The starting design was a helical minibinder of 87 residues that lay with its first two helices against the UPF0235 protein DVU_1374, from Desulfovibrionaceae. Every structure and effect on binding described here was computed rather than measured, and is at best a reasonable guess.

Target sequence: MADRPAYVEAMGDGRWALLVWVQPGAKKDGLAGVADGRLRVRLSAPAVDNKANRGLERYMASLLGVRPARVSVASGQTSRRKRVVIESDAEPDWASLYETMQERNL

Starting binder sequence: SLRFAKEVAEYHKQGKVSKEQFRETFRKARELRRAQRQGKSEEEILAVAREFIDYLRKNGLDFLLPFVAEQVPDSKLKKKVEKLISQ

Here is the predicted structure of the unmutated complex.
């Protein structure tokens, strides 16, 4: 559908992929815009072990209003470029991501 | 939808919507979408929509009233919201 962001792919069977670029170690979690087809995400979680990945999963779950268990980093576990999969029968609230980015820019 | 959210952002850039009005409009839109996703009753969803409509009217943002109906994909419920808008 034309109303789906460029950084989102429908995978079928209630699965949705988000393409992100992650910067860990920020003062707080936030969305920093879109570049090269990826949602730019700042995370307060440090870049050690699995903490950034779990922080990303929790943050995206909170923004989309889904349970954290439904959100997982599917690839790029050790890369700033990550693919996040969301399990949801209903299409997630992508507008919430856009609105969050716009509120940051005020 | 993203289309209408972008329209609200454009109105802010044009100075037609203040910073606080911009945040509150998006907050109310999210509340209306979340009530539907959470499976709230029709009466509860319409109450949230009415609060959104009332906010826009009190703040001189009547040009955003179609945005309220756009937050409701179910055609039957959307028509009820449209009736609230047209009162």

On the binder's first helix, Leu2, Ala5, Lys6 and Ala9 gathered around Tyr98 in the target's C-terminal helix. The binder's His12, Lys19, Phe22 and Arg23 surrounded the target's terminal Leu106. Farther along the second helix, Phe26 rested on target Glu99 and Glu103, and four arginines, at positions 30, 33, 34 and 37, faced a largely acidic surface. This design was the first baseline, and a substitution was carried forward only if it improved on the baseline of the moment.

The first step, S86A, removed a hydroxyl from the binder's fifth helix, where Ser86 had no lasting contact with the target. The call for predicted binding was flat. Alanine made no lasting contact either, which suggested that the hydroxyl mattered little this far from the interface. Serine was retained.

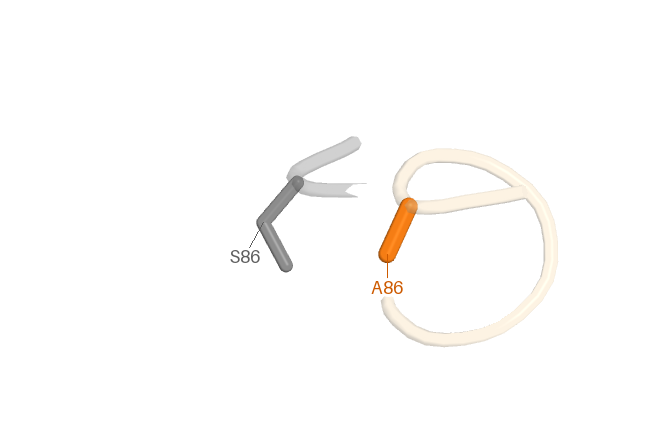
S86A is shown with the old side chain in gray and the new in orange; target residues, blue in the close-ups, are too distant to appear here. The close-ups each come from a single predicted structure, whose polar contacts are dashed; the discussion ignores those that don't recur across predictions.

A9D put a carboxylate on the first helix, where the methyl group of Ala9 had rested against target Tyr98. The variant was predicted to be less able to bind and was set aside. Asp9 formed a hydrogen bond with Tyr98 and touched target Gln102, while binder Ala5 and Arg34 gained contacts as well. These probably failed to repay the cost of partly burying a negative charge beside an already acidic helix.

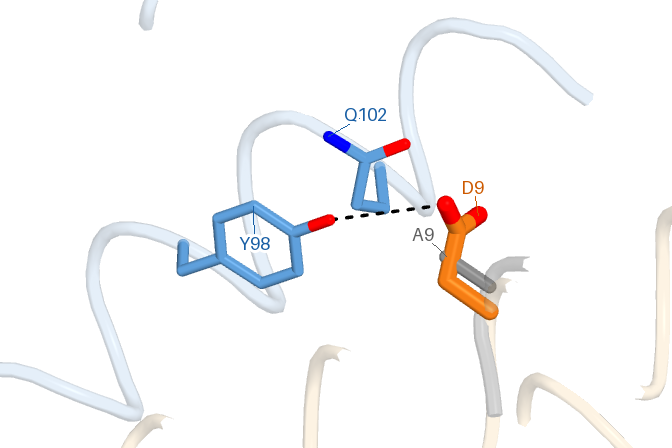
A9D is shown with target Tyr98 and Gln102.

S1A changed the binder's N-terminal serine, which had no settled partner on the target. The verdict was a predicted loss, and Ser1 stayed. Alanine grazed target Asp3 and Ala95, and binder Ala5 reached target Glu99, none of which explained the decline. Serine often caps the start of a helix, so the cost may have arisen within the binder.

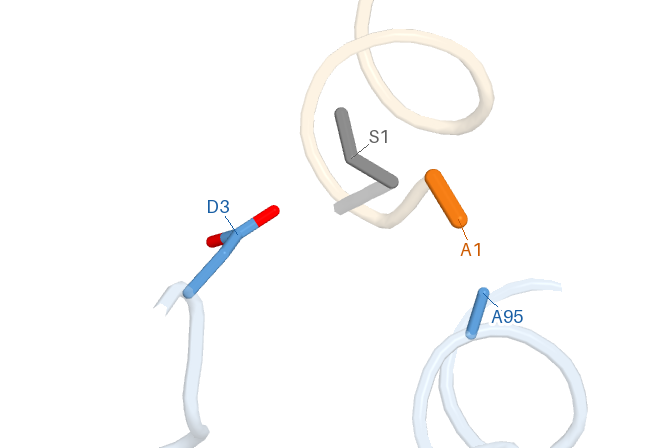
S1A is shown with target Asp3 and Ala95.

F22Y added a hydroxyl to a ring on the second helix that lay against target Gln102 and Leu106. Computed binding went down, and the substitution was dropped. Tyr22 kept both partners, but binder Ala9 parted from target Tyr98, and binder Phe26 from target Glu103. The longer, more polar side chain seemed to fit only by disturbing the packing nearby.

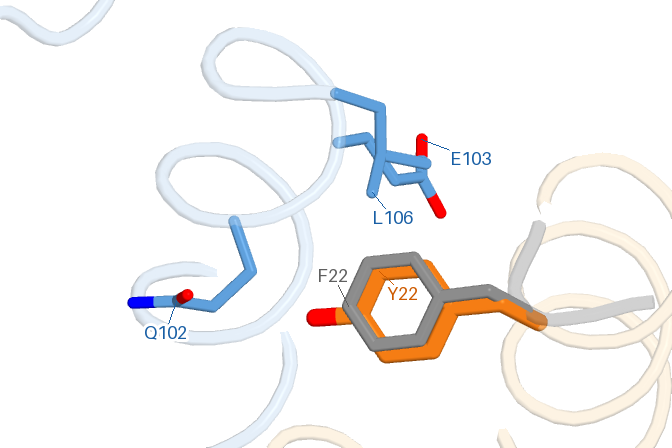
F22Y is shown with target Gln102, Glu103 and Leu106.

R33A truncated an arginine on the second helix that formed salt bridges with both Asp93 and Glu99 of the target. This was expected to leave the binder far less able to bind, so Arg33 remained. The variant could not be placed reliably on the target, leaving no new contacts to interpret. By joining a carboxylate in a loop to another in a helix, the arginine had probably anchored the binder's orientation.

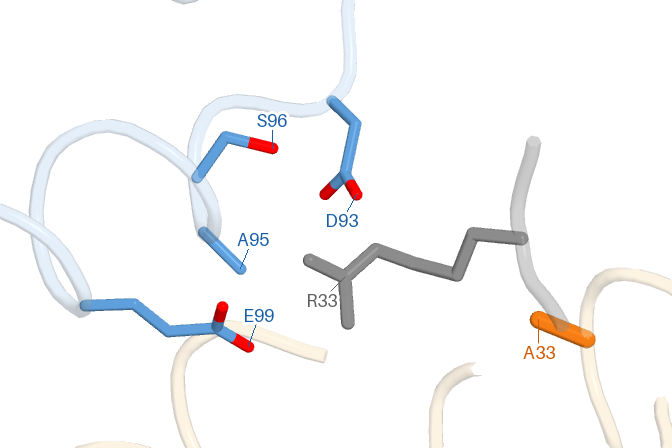
R33A is shown with target Asp93, Ala95, Ser96 and Glu99.

R23Y exchanged another arginine of the second helix, one that leaned on target Leu106, for an aromatic residue. The prediction was a loss, and the baseline stood. Tyr23 touched target Glu103 as well as Leu106, but binder Ala9 lost its contact with target Tyr98. A rigid ring may have shifted the fit, and giving up a positive charge near an acidic surface may also have hurt.

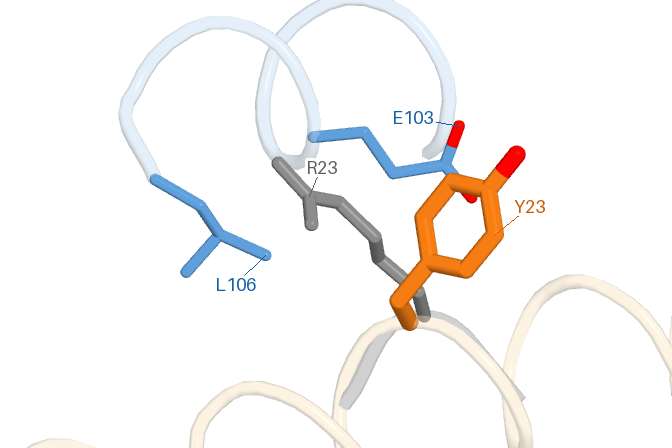
R23Y is shown with target Glu103 and Leu106.

L2V shortened the leucine at the start of the first helix, which reached target Asp3, Pro5 and Tyr98. Predicted binding fell, and leucine was kept. Val2 touched only Tyr98, and binder Ala9 slipped off that same ring. Valine apparently lacked the reach to span the target's N-terminal loop and C-terminal helix, and its branching close to the backbone is also less suited to a helix.

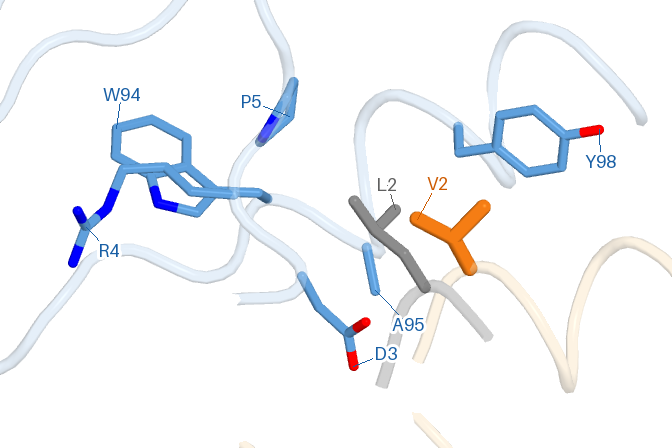
L2V is shown with target Asp3, Arg4, Pro5, Trp94, Ala95 and Tyr98.

L32F enlarged a leucine on the second helix that made no persistent contact with the target. The variant was predicted to be far better able to bind, and it became the baseline. Phe32 had no persistent contact either, but the interface grew elsewhere: binder Leu2 met target Trp94, binder Phe26 met target Gln102, and binder Arg33 met target Ala95. The effect was presumably indirect, with the larger ring adjusting the binder's internal packing so that both helices sat more snugly.

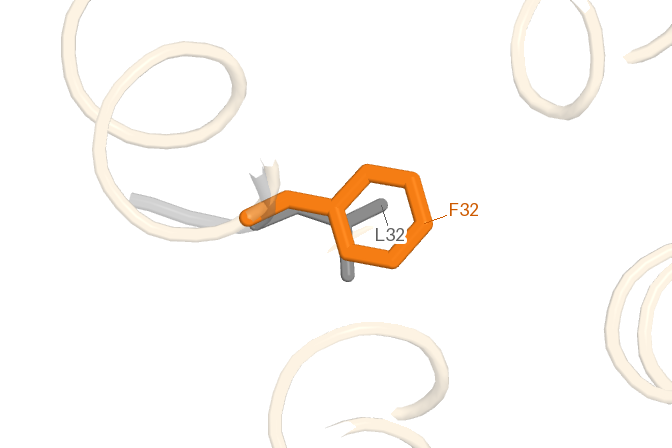
L32F is shown with no target residue near enough to be drawn.

On this background, R34H replaced an arginine that formed hydrogen bonds to the target's Leu63 backbone and Ser96, along with a salt bridge to its Asp93. The modelled verdict was a loss, and the substitution went no further. His34 engaged only Asp93, through packing and a hydrogen bond. A short, mostly neutral ring was probably a poor replacement for a flexible cation beside this carboxylate.

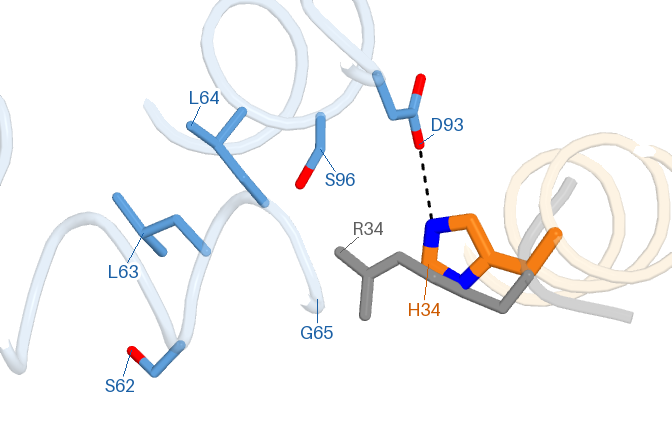
R34H is shown with target Leu63, Gly65, Asp93 and Ser96 among the surrounding residues.

F22V removed the binder ring that by now contacted target Gln102, Glu103 and Leu106. The call was that predicted binding went up, and L32F/F22V became the baseline. Val22 touched only Leu106, so the improvement came with fewer contacts at this position. A compact aliphatic group may have met the target's leucine without crowding its polar neighbors, although the contacts alone did not establish this.

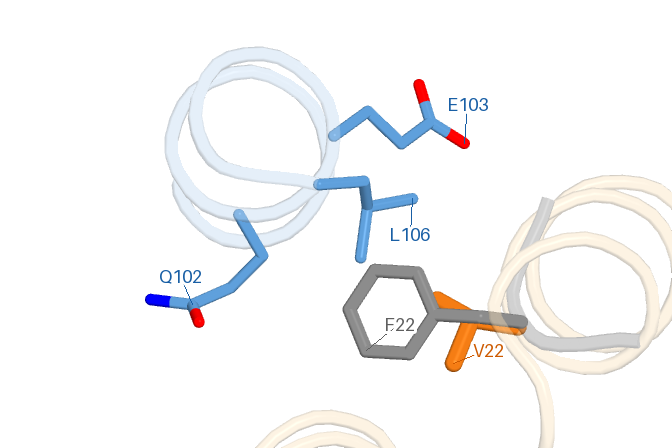
F22V is shown with target Gln102, Glu103 and Leu106.

V22L then added one carbon to the valine resting on target Leu106. The binder was expected to be just as able to bind, and valine was retained. Leu22 likewise touched only Leu106. With valine ahead of phenylalanine and tyrosine behind it, the position appeared to prefer an aliphatic side chain without being particular about its shape.

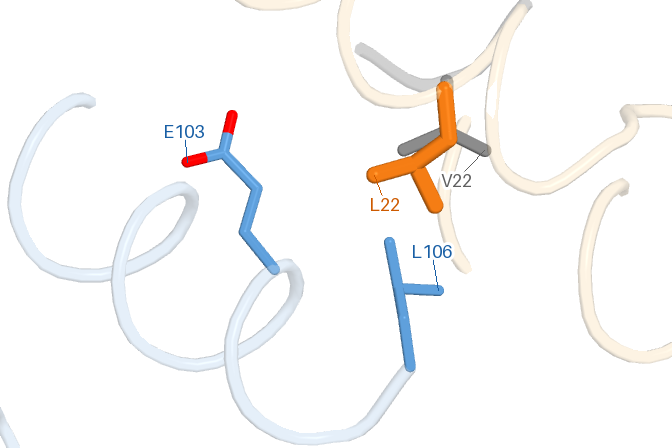
V22L is shown with target Glu103 and Leu106.

A5K introduced a long, charged side chain on the first helix, where Ala5 sat against target Tyr98 and Glu99. The verdict was a large predicted loss, and the baseline held. No dependable arrangement of the complex emerged. Although Glu99 offered a complementary charge, there was probably too little room for lysine where the binder and target helices approached so closely.

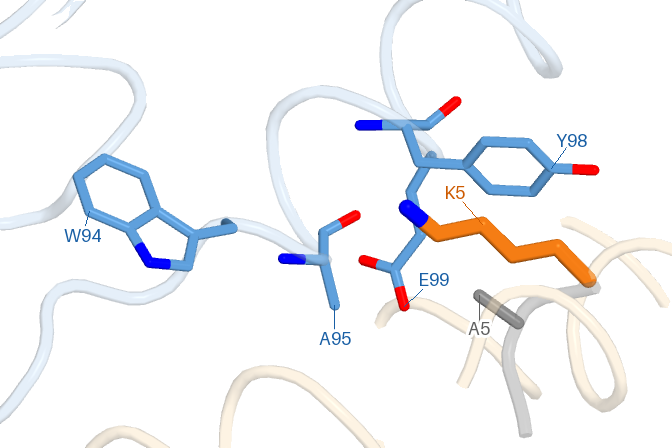
A5K, laid onto the earlier design's pose, is shown with target Trp94, Ala95, Tyr98 and Glu99.

S1P placed proline at the binder's N-terminus, where serine now brushed target Ala95. Modelled binding was down, so the substitution was discarded. Proline made the same faint contact, but binder Leu2 traded target Ala95 for Asp3. Binder Arg33 also left Ala95, and binder Arg34 lost its hydrogen bond to target Ser96. Removing the hydroxyl may have altered the start of the helix enough to unsettle these contacts.

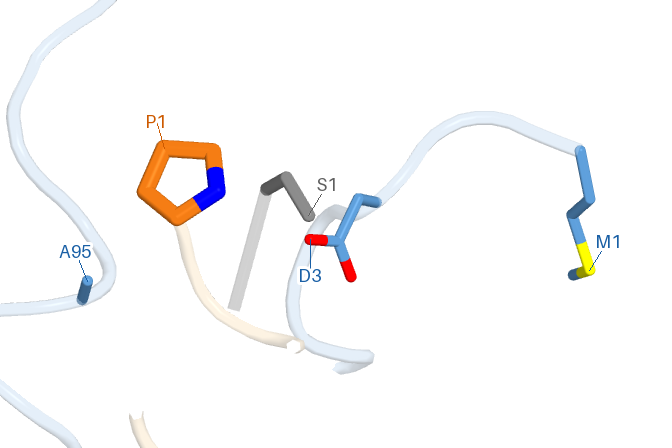
S1P is shown with target Met1, Asp3 and Ala95.

R37Y replaced an arginine late in the second helix that donated a hydrogen bond to the backbone of target Glu91 and lay against target Asp93. The variant was predicted to bind about as well as the baseline and was not adopted. Tyr37 gave up both contacts and settled on target Ala90. This edge of the interface seemed to accept either kind of interaction.

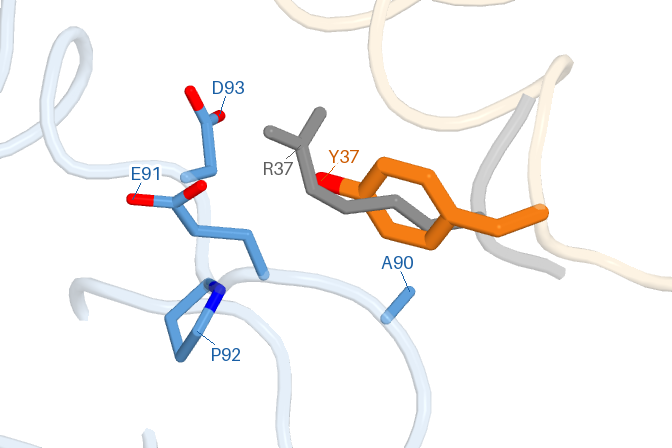
R37Y is shown with target Ala90, Glu91, Pro92 and Asp93.

A5L put a larger hydrophobic group in place of the binder alanine beside target Tyr98 and Glu99. The computed result was a loss, and alanine stayed. Leu5 kept both partners and added target Ala95, but the salt bridge between binder Arg30 and target Glu103 disappeared. Since lysine had also fared poorly, bulk was the likely common problem, perhaps because it wedged the helices apart.

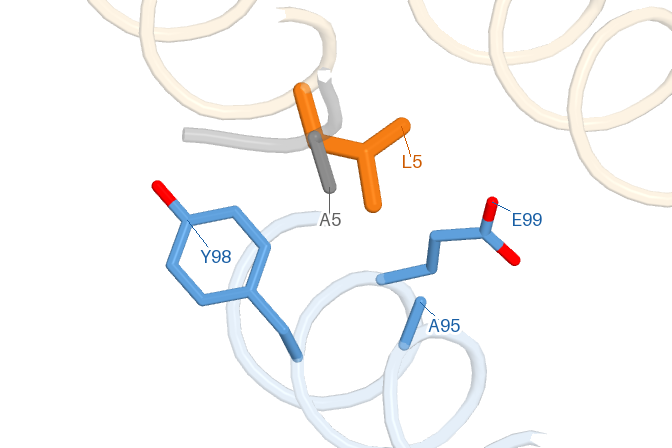
A5L is shown with target Ala95, Tyr98 and Glu99.

S1A was tried again, this time on L32F/F22V, in which Ser1 only skimmed target Ala95. Predicted binding dropped, and serine was kept. Ala1 lightly touched target Asp3 and Ala95; as with proline, binder Leu2 gained Asp3, while both it and binder Arg33 lost Ala95. The recurring decline suggested a structural role for serine, though helix capping remained only an inference.

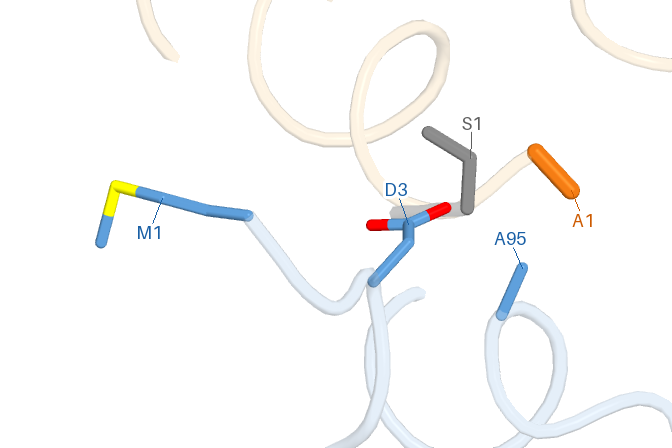
S1A is shown with target Met1, Asp3 and Ala95.

R34K kept the positive charge of a binder arginine that contacted the target's Leu63 backbone, Gly65, Asp93 and Ser96. The variant was expected to be about equally able to bind, and the baseline was unchanged. Lys34 held no stable contact with the target, so direct contacts did not account for the tie. Taken with the histidine result, it suggested that a flexible positive charge near the acidic surface mattered more than any particular hydrogen bond.

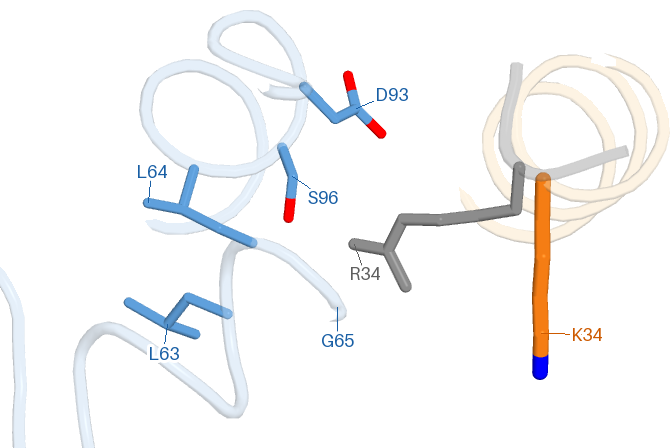
R34K is shown with target Leu63, Leu64, Gly65, Asp93 and Ser96.

The best design overall was L32F/F22V. It was predicted to bind far better than the starting design, and its interface was modelled with confidence.

Final binder sequence: SLRFAKEVAEYHKQGKVSKEQVRETFRKAREFRRAQRQGKSEEEILAVAREFIDYLRKNGLDFLLPFVAEQVPDSKLKKKVEKLISQ

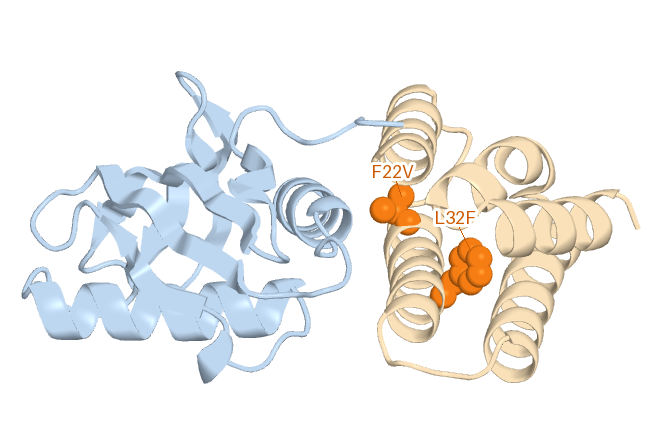
The final complex is shown with the target in pale blue, the binder in pale orange and the side chains introduced by L32F/F22V as orange spheres.

The predictions favored a binder that combined close packing around the target's Tyr98 and Leu106 with positive charge opposite its Asp93, Glu99 and Glu103. On the binder's first helix, this meant the reach of leucine at position 2 and small alanines at 5 and 9, joining Lys6 around Tyr98, with serine preceding the helix. At target Leu106, it meant valine or leucine at binder position 22, alongside His12, Lys19 and Arg23. Across the acidic face, binder Phe26 supplied packing, while Arg30 and Arg33 supplied salt bridges; of these three only Arg33 was tested, and its removal was very costly. Position 34 accepted arginine or lysine, position 37 tolerated tyrosine, and phenylalanine at 32 gave the largest predicted gain without steadily touching the target.

The predictions disfavored bulk at binder position 5, a carboxylate at 9, aromatic rings at 22, the shorter valine at 2, loss of Ser1, and the uncharged replacements tried at 23, 33 and 34. Several of these added contacts and still fared worse, so the fit of the two helices as a whole appeared to matter more than how much any one side chain touched.